# What a nanobody needs to hold a putative quinol monooxygenase

The target is a putative quinol monooxygenase from Oxalobacteraceae.

Target sequence: MQELIVIATLSAKPGHEAVIKAAVERIVPPTRAEDGCTRYDPHIDLEHPGRYVIVEAWRDAEAHQRHLATPHFLELVKTIDGLADIQILKLNQLL

Starting nanobody, numbered sequentially from its first residue: EVQLVESGGGVVQPGGSLRLSCVASRITSDLDIMAWYRQTPGNQRDWLATIVLEDITMYADSVKGRFTVSRDNAKNTVYLQMNSLRPEDTALYYCRDYFNGYWGQGTLVTVSS

This is the structural model for those sequences.
């Protein structure tokens, strides 16, 4: 069965970039420790300061859904609300 | 792309209740996280409530205990039950597909005597 790939983009509103960066940094260690998380790598968009992109891989969709229920993910949602927008793509690897 | 349509707004007296609905159509991805916001003229949209998966909910302090978010996945619908309404709750109410950033057009709630 193919892993689920998730591309998550967090776009901080002006003036909130540092808070969002810190929130992204905080979620990485506990997320990487989750059963079914095979990749969770944050990046800074070189052309859009304050846009952070996380490249994620999950064993399956159920592992990703369990991630959404974790305390560390729910804390991220609370922290970024009103300060950033988040968007995700769910992908299957083509080749 | 998902389309979100809010309904159930109207005019209600202080202390009254309303139930808003947000129906999703043209669904091409999971709607794992849905949220409700409101906006008054000249202001940013204020977050009110979020529902994660089937039943994990979070609320802004200003509505906690008065508003309840829920969903019916068979109908692709998210609800906002609003009780003990106050004039300060007068606003345009929006639902949002949190991960894809799409918004509905809003439904107006007016609380006045």
């Amino acid at each position: 069965m193919q892993e689920l790939i998730v591309i998550a983009t967090l776009s901080a509103k002006p003036g909130h970039e540092a808070v969002i960066k810190a929130a992204v940094e905080r979620i990485v260690p506990p997320t990487r420790a989750e059963d079914g998380c095979t990749r969770y790598d944050p990046h800074i968009d070189l052309e859009h300061p304050g846009r952070y992109v996380i490249v994620e891989a999950w064993r399956d969709a159920e592992a990703h859904q369990r991630h959404l229920a974790t305390p560390h993910f729910l804390e991220l949602v609370k922290t970024i609300d009103g300060l950033a927008d988040i968007q995700i793509l769910k992908l299957n690897q083509l080749l | 792309e998902v389309q979100l349509v809010e309904s159930g707004g109207g005019v209600v007296q202080p202390g009254g209740s309303l139930r808003l609905s947000c129906v999703a159509s043209r669904i091409t991805s999971d709607l794992d996280i849905m949220a409700w916001y409101r906006q008054t003229p000249g202001n940013q949209r204020d977050w009110l409530a979020t529902i994660v998966l089937e039943d994990i909910t979070m609320y802004a302090d200003s509505v906690k205990g008065r508003f309840t978010v829920s969903r019916d996945n068979a109908k692709n619908t998210v609800y906002l039950q609003m009780n003990s309404l106050r004039p300060e709750d007068t606003a345009l109410y929006y639902c949002r597909d949190y991960f894809n950033g799409y918004w509905g057009q809003g439904t107006l709630v007016t609380v006045s005597s």

Everything below, structures and binding outcomes alike, is computed: the binding calls rest on interface scores from predicted structures, not on measurements.

## The CDR2 contact with the target's leucines

Round 1 made one swap in CDR2, the second of the nanobody's three binding loops: Leu53Gly. What it produces, where the target is concerned, is far weaker predicted binding. Leu53 had packed against the target's Gln65 and Leu68, while Gly53 made no steady contact with the target. The likely reason is simple: glycine has no side chain to fill the space leucine occupied. The reference stayed as it was.

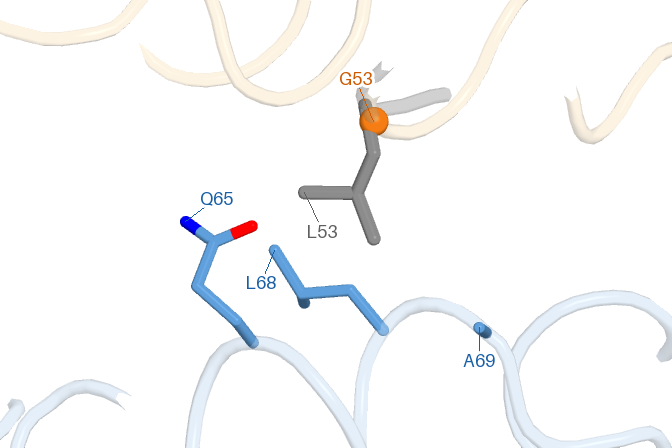
Leu53Gly beside the target's Gln65, Leu68 and Ala69, with the old side chain in gray, the new one in orange and the target in blue. Throughout, dashed lines are the polar contacts of just the one model drawn; the text follows the consensus of the predictions, so the two can differ.

Round 2 stayed in CDR2 with Ile56Trp. Flag on this swap: a large predicted loss of affinity. The binder's Ile56 had packed on the target's Ala69 and Leu74. Trp56 kept Leu74 but not Ala69, and the neighboring Met58 lost its packing on the target's Val77. Tryptophan is much larger than isoleucine, so it was probably too bulky for this spot. The reference did not change.

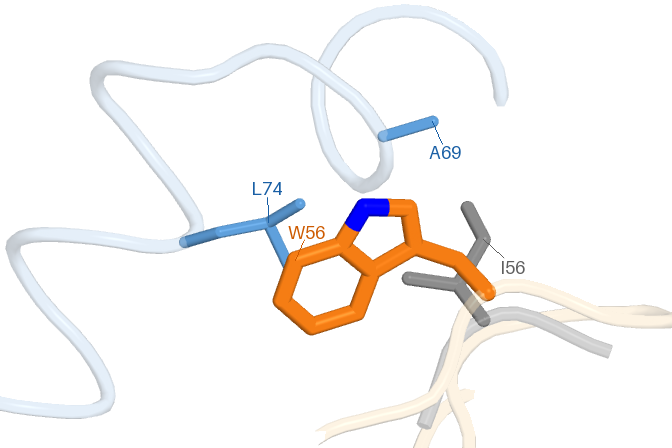
Ile56Trp, shown with the target's Ala69 and Leu74.

Round 3 paired two swaps, Val52Phe in CDR2 and Gly101Val in CDR3. The modeled complex suggests that the pair, versus the reference, greatly loosens binding to the target. Val52 had packed on the target's Leu68 and Leu74, and Gly101 had made only slight contact with Gln87. The model could not place the new version reliably, so its contacts explain little. Both swaps add bulk, which may be the trouble, but the pair can't show which one mattered. The earlier design remained the reference.

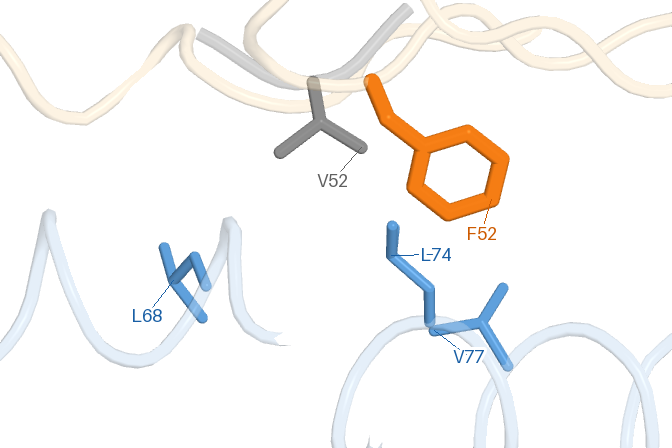
Val52Phe, from the pair with Gly101Val, near the target's Leu68, Leu74 and Val77.

Round 4 combined Asp30Asn, in CDR1, with Leu53Gly. Under this pair, binding to the target is predicted to be far worse. Asp30 had formed a salt bridge with the target's Lys90, and asparagine, being neutral, cannot. Leu53 had supplied the packing on Gln65 and Leu68 described above. No trustworthy placement emerged for the pair. Leu53Gly alone had already been predicted to cost a great deal, so the share due to Asp30Asn is unclear. Neither swap was kept.

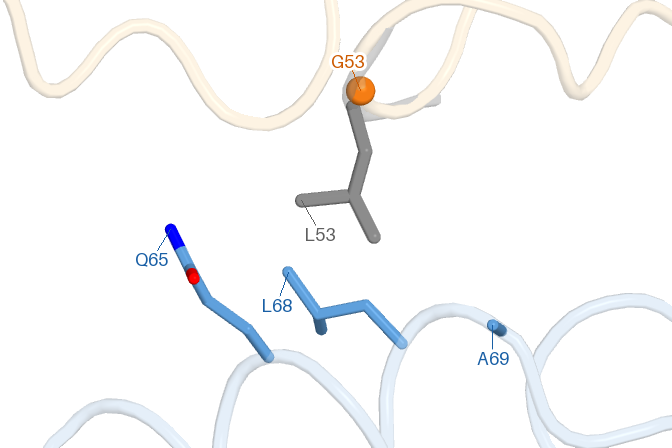
Leu53Gly, from the pair with Asp30Asn, laid onto the earlier design's pose near the target's Gln65, Leu68 and Ala69.

## The aromatic tip of CDR3

Round 5 moved to the third loop with Phe99Ile. Binding was evaluated computationally for this swap, which was predicted to hurt it badly. Phe99 had packed on four target residues, Leu68, Phe73, Ile86 and Ile88, and its backbone had hydrogen-bonded with the backbone of Ile88. Ile99 kept only the packing on Ile88. Isoleucine is greasy too, but it is smaller and lacks the flat ring, which probably left it unable to cover the same surface. Phe99 stayed in the reference.

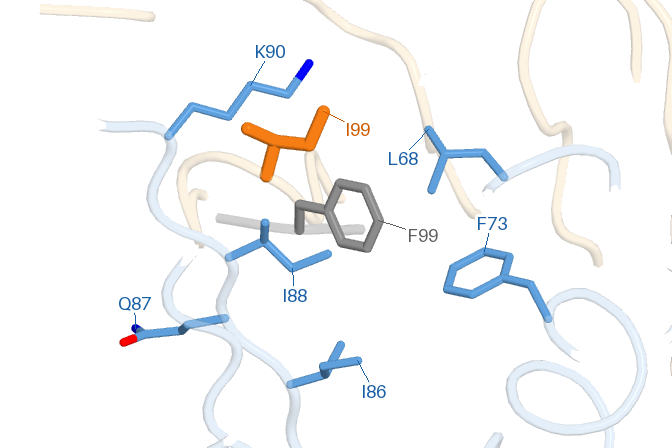
Phe99Ile among the target's Leu68, Phe73, Ile86, Gln87, Ile88 and Lys90.

## Where CDR1 and CDR2 meet the target's Gln65

Round 6 brought two swaps, Asp32Arg in CDR1 and Leu53Thr in CDR2. What they produce together, where the target is concerned, is far weaker predicted binding. Asp32 had hydrogen-bonded to Gln65, packed on Leu68 and formed a salt bridge with the target's Lys90. Arginine reverses the charge, and two positive groups repel, which may account for part of the loss. The model gave no dependable pose, and the two effects can't be separated. The reference held.

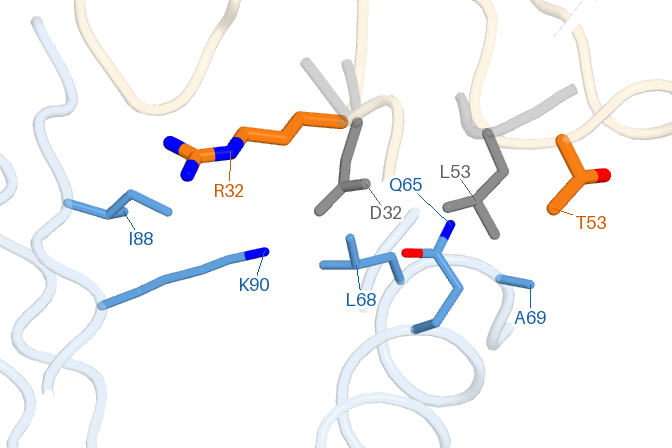
Asp32Arg and Leu53Thr, with the target's Gln65, Leu68, Ala69, Ile88 and Lys90.

Round 7 tried Leu53Gln. Flag on this swap: a plain predicted loss of affinity. Gln53 gained hydrogen bonds to the target's Gln65, to both its side chain and its backbone, but gave up leucine's packing on Gln65 and Leu68. The new polar contacts apparently did not repay the lost greasy one. Leu53 remained.

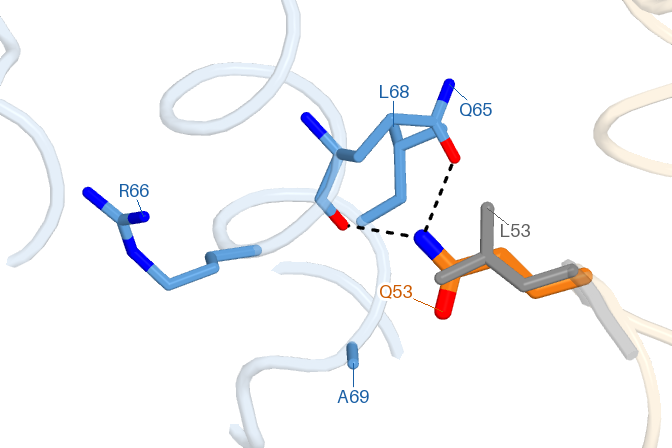
Leu53Gln, with the target's Gln65, Arg66, Leu68 and Ala69.

Round 8 introduced Val52Arg. The modeled complex suggests that this swap, versus the reference, greatly loosens binding to the target. Val52 sat against Leu68 and Leu74, two greasy target residues, and a long, charged arginine is a poor match for them. The new pose was too uncertain to show where Arg52 would go. Val52 stayed.

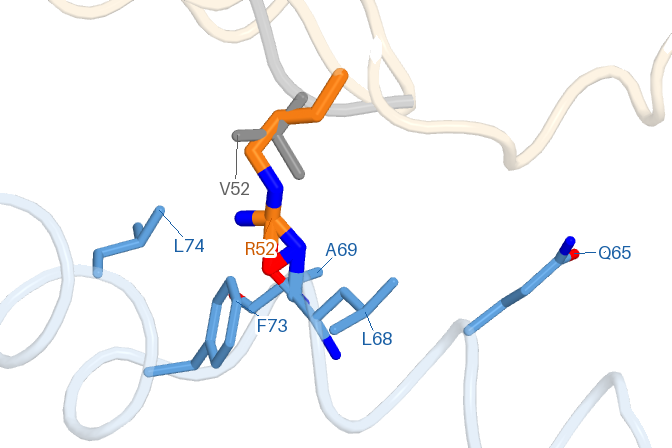
Val52Arg near the target's Gln65, Leu68, Ala69, Phe73 and Leu74.

Round 9 put the opposite charge at the same position: Val52Glu. Under it, binding to the target is predicted to be far worse. The same packing on Leu68 and Leu74 was at stake, and again no reliable pose came back. Since either charge was predicted to do badly, the likely problem is charge itself beside greasy leucines, rather than its sign. The reference was unchanged.

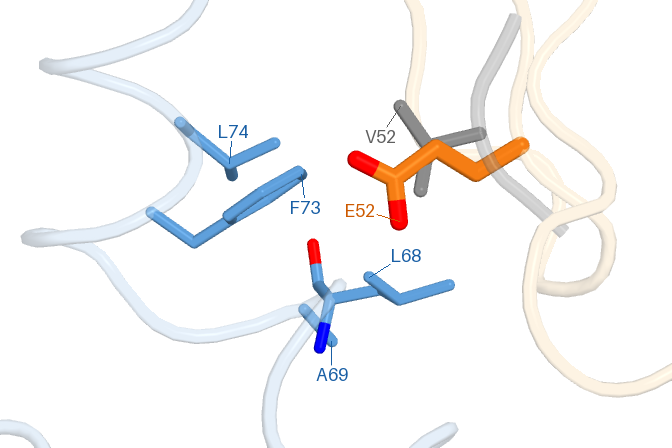
Val52Glu, laid onto the earlier design's pose near the target's Leu68, Ala69, Phe73 and Leu74.

## CDR1 position 33 and the target's greasy patch

Round 10 made the swap Ile33Phe in CDR1. Binding was evaluated computationally for it, and it was predicted to help. Ile33 had packed only on the target's Phe73, whereas Phe33 reached Phe73, Val77, Ile86 and Ile88. Elsewhere, the binder's Thr50 gained a hydrogen bond to Asp81 and Arg96 gained one to the backbone of Ile86, while Asp32 lost its salt bridge with Lys90. The larger aromatic side chain probably covers more of this greasy patch. Phe33 was carried forward into a new reference.

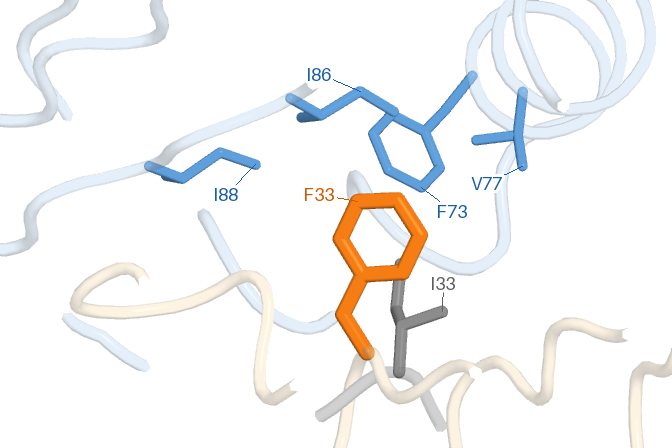
Ile33Phe against the target's Phe73, Val77, Ile86 and Ile88.

Round 11 tested Asp30Asn together with Phe33Met. What the pair produces, where the target is concerned, is far weaker predicted binding. Met33 kept Phe73 and Val77 but lost Ile86 and Ile88, and Asn30 had only slight contact where Asp30 had bridged to Lys90. The whole pose also shifted, and Leu53 lost its packing on Leu68. Methionine lacks phenylalanine's ring, which may explain the smaller contact, though the two swaps can't be told apart. Phe33 and Asp30 stayed.

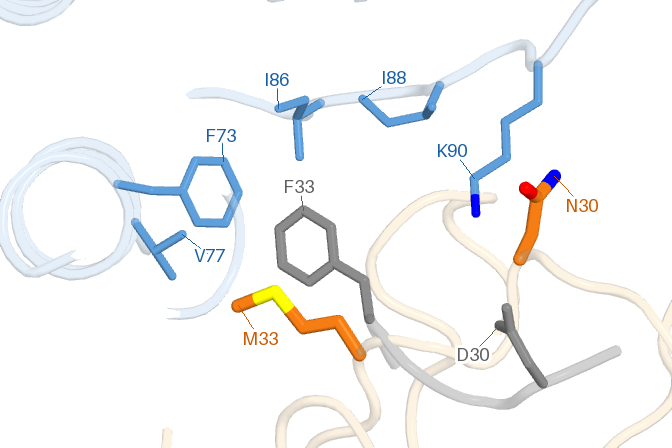
Phe33Met and Asp30Asn, with the target's Phe73, Val77, Ile86, Ile88 and Lys90.

## The CDR3 turn and its CDR2 neighbor

Round 12 swapped Asn100Gly in CDR3. Flag on this one: a large predicted loss of affinity. Asn100 had hydrogen-bonded, backbone to backbone, with the target's Ile88, while Gly100 only grazed Gln87. The binder also shifted on the target, and Phe33 lost Ile88. Glycine makes a chain more flexible, which may have loosened this turn. Asn100 stayed for the time being.

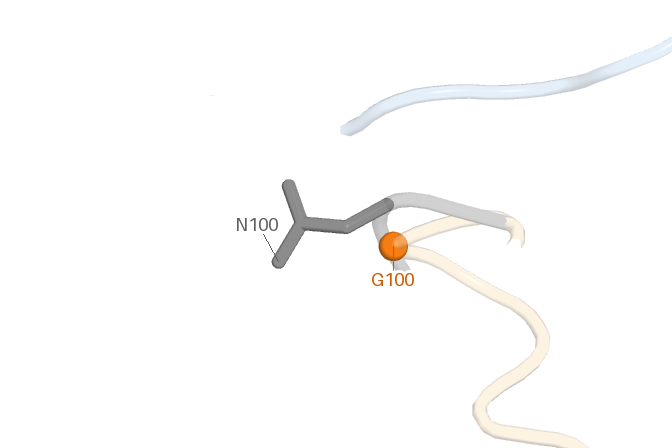
Asn100Gly, with the old binder laid onto the new pose and no target residue close enough to be drawn.

Round 13 returned to CDR2 with Met58Phe. The modeled complex suggests that this swap, versus the reference, tightens binding to the target. Met58 had packed on Val77 and Lys78, and Phe58 kept both while adding Leu74. A broad aromatic ring probably suits this mostly greasy stretch. Phe58 joined Phe33 in the reference.

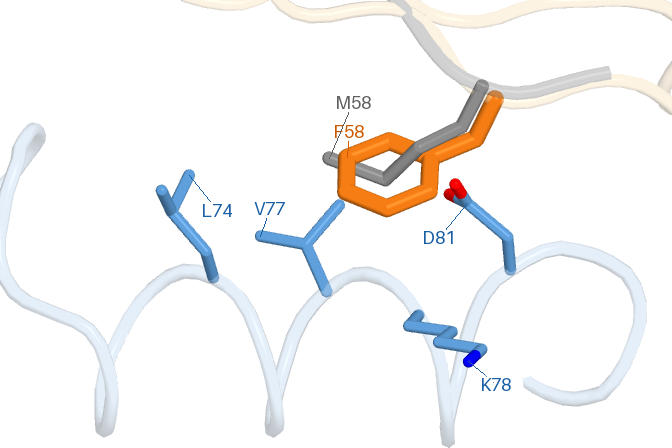
Met58Phe beside the target's Leu74, Val77, Lys78 and Asp81.

Round 14 paired Phe99Tyr with Asn100Gly, both in CDR3. Under the pair, binding to the target is predicted to be better. Phe99 had packed on His64, Leu68, Ile88 and Lys90. Tyr99 kept all four and added a hydrogen bond to His64, which its hydroxyl group makes possible. This time Gly100 preserved the backbone hydrogen bond with Ile88 that had vanished in round 12. The credit can't be divided between the swaps, but both went into the reference.

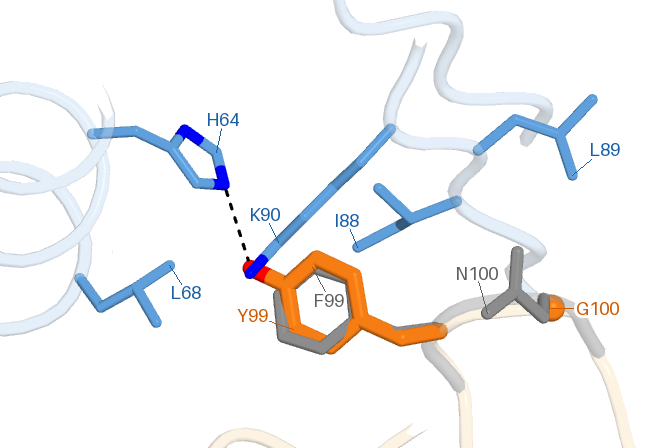
Phe99Tyr and Asn100Gly, with the target's His64, Leu68, Ile88, Leu89 and Lys90.

## The edges: positions 53 and 30

Round 15 tried Leu53Glu. Binding was evaluated computationally for this swap, which was predicted to hurt it badly. Glu53 kept leucine's packing on Gln65, Leu68 and Ala69 and even gained a hydrogen bond to Gln65, while nearby Val52 lost its packing on Leu68. The contact list alone hardly explains so large a drop. One possibility is the cost of placing a charge against greasy neighbors. Leu53 stayed.

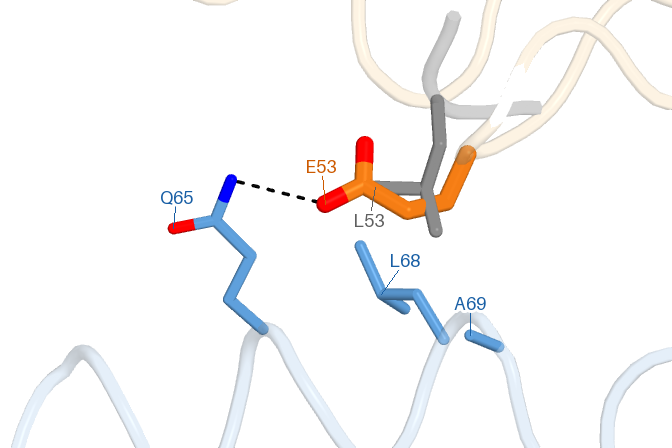
Leu53Glu near the target's Gln65, Leu68 and Ala69.

Round 16 made the swap Asp30Gln in CDR1. What it produces, where the target is concerned, is essentially unaltered predicted binding. Asp30's salt bridge with Lys90 disappeared, leaving Gln30 only slight contact with that lysine. The bridge was probably worth little here, perhaps because it sits at the edge of the interface. With nothing gained, Asp30 was retained.

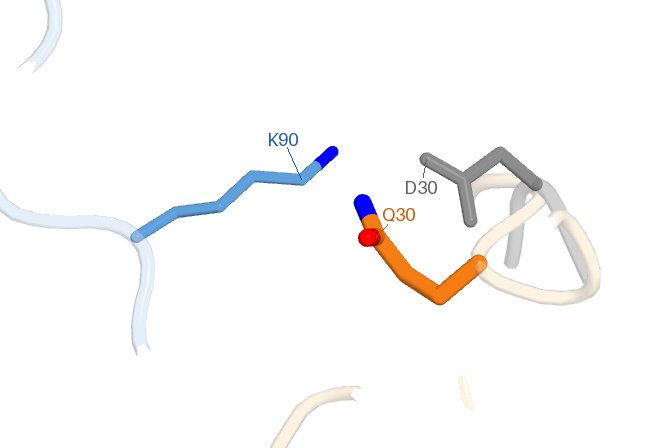
Asp30Gln beside the target's Lys90.

## What this target wants from a binder

The best design overall is the reference from round 14, which carries Ile33Phe, Met58Phe, Phe99Tyr and Asn100Gly. It is predicted to bind far better than the starting nanobody, through a confidently modeled interface.

Final sequence: EVQLVESGGGVVQPGGSLRLSCVASRITSDLDFMAWYRQTPGNQRDWLATIVLEDITFYADSVKGRFTVSRDNAKNTVYLQMNSLRPEDTALYYCRDYYGGYWGQGTLVTVSS

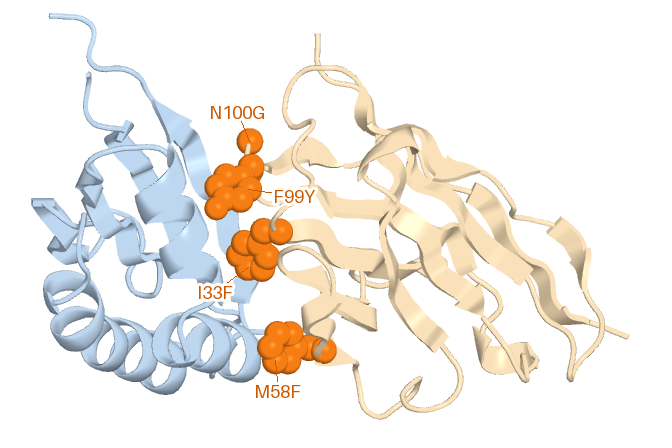
The whole final complex, with the target in pale blue, the binder in pale orange and the side chains that differ from the start as orange spheres.

The predictions favor a greasy, well-fitted surface over extra polar contacts. Aromatic side chains did well at positions 33 and 58, where phenylalanine spreads over the target's Phe73, Leu74, Val77, Ile86 and Ile88. Position 99 also seems to want a ring: isoleucine fared far worse there, while tyrosine did well, though only alongside Gly100.

In CDR2, the predictions favor keeping leucine at 53, valine at 52 and isoleucine at 56. Glycine, glutamine and glutamate all lost ground at 53, even when they gained hydrogen bonds. Either charge did badly at 52, and tryptophan did badly at 56. Phenylalanine at 52 is less certain, since it was tried only alongside Gly101Val.

Gly100 depends on its surroundings: poor alone, acceptable beside Tyr99 and Phe58. Asp30 looks replaceable, at least by glutamine. At 32, keeping aspartate is the cautious choice, since arginine was tried only together with a change at 53.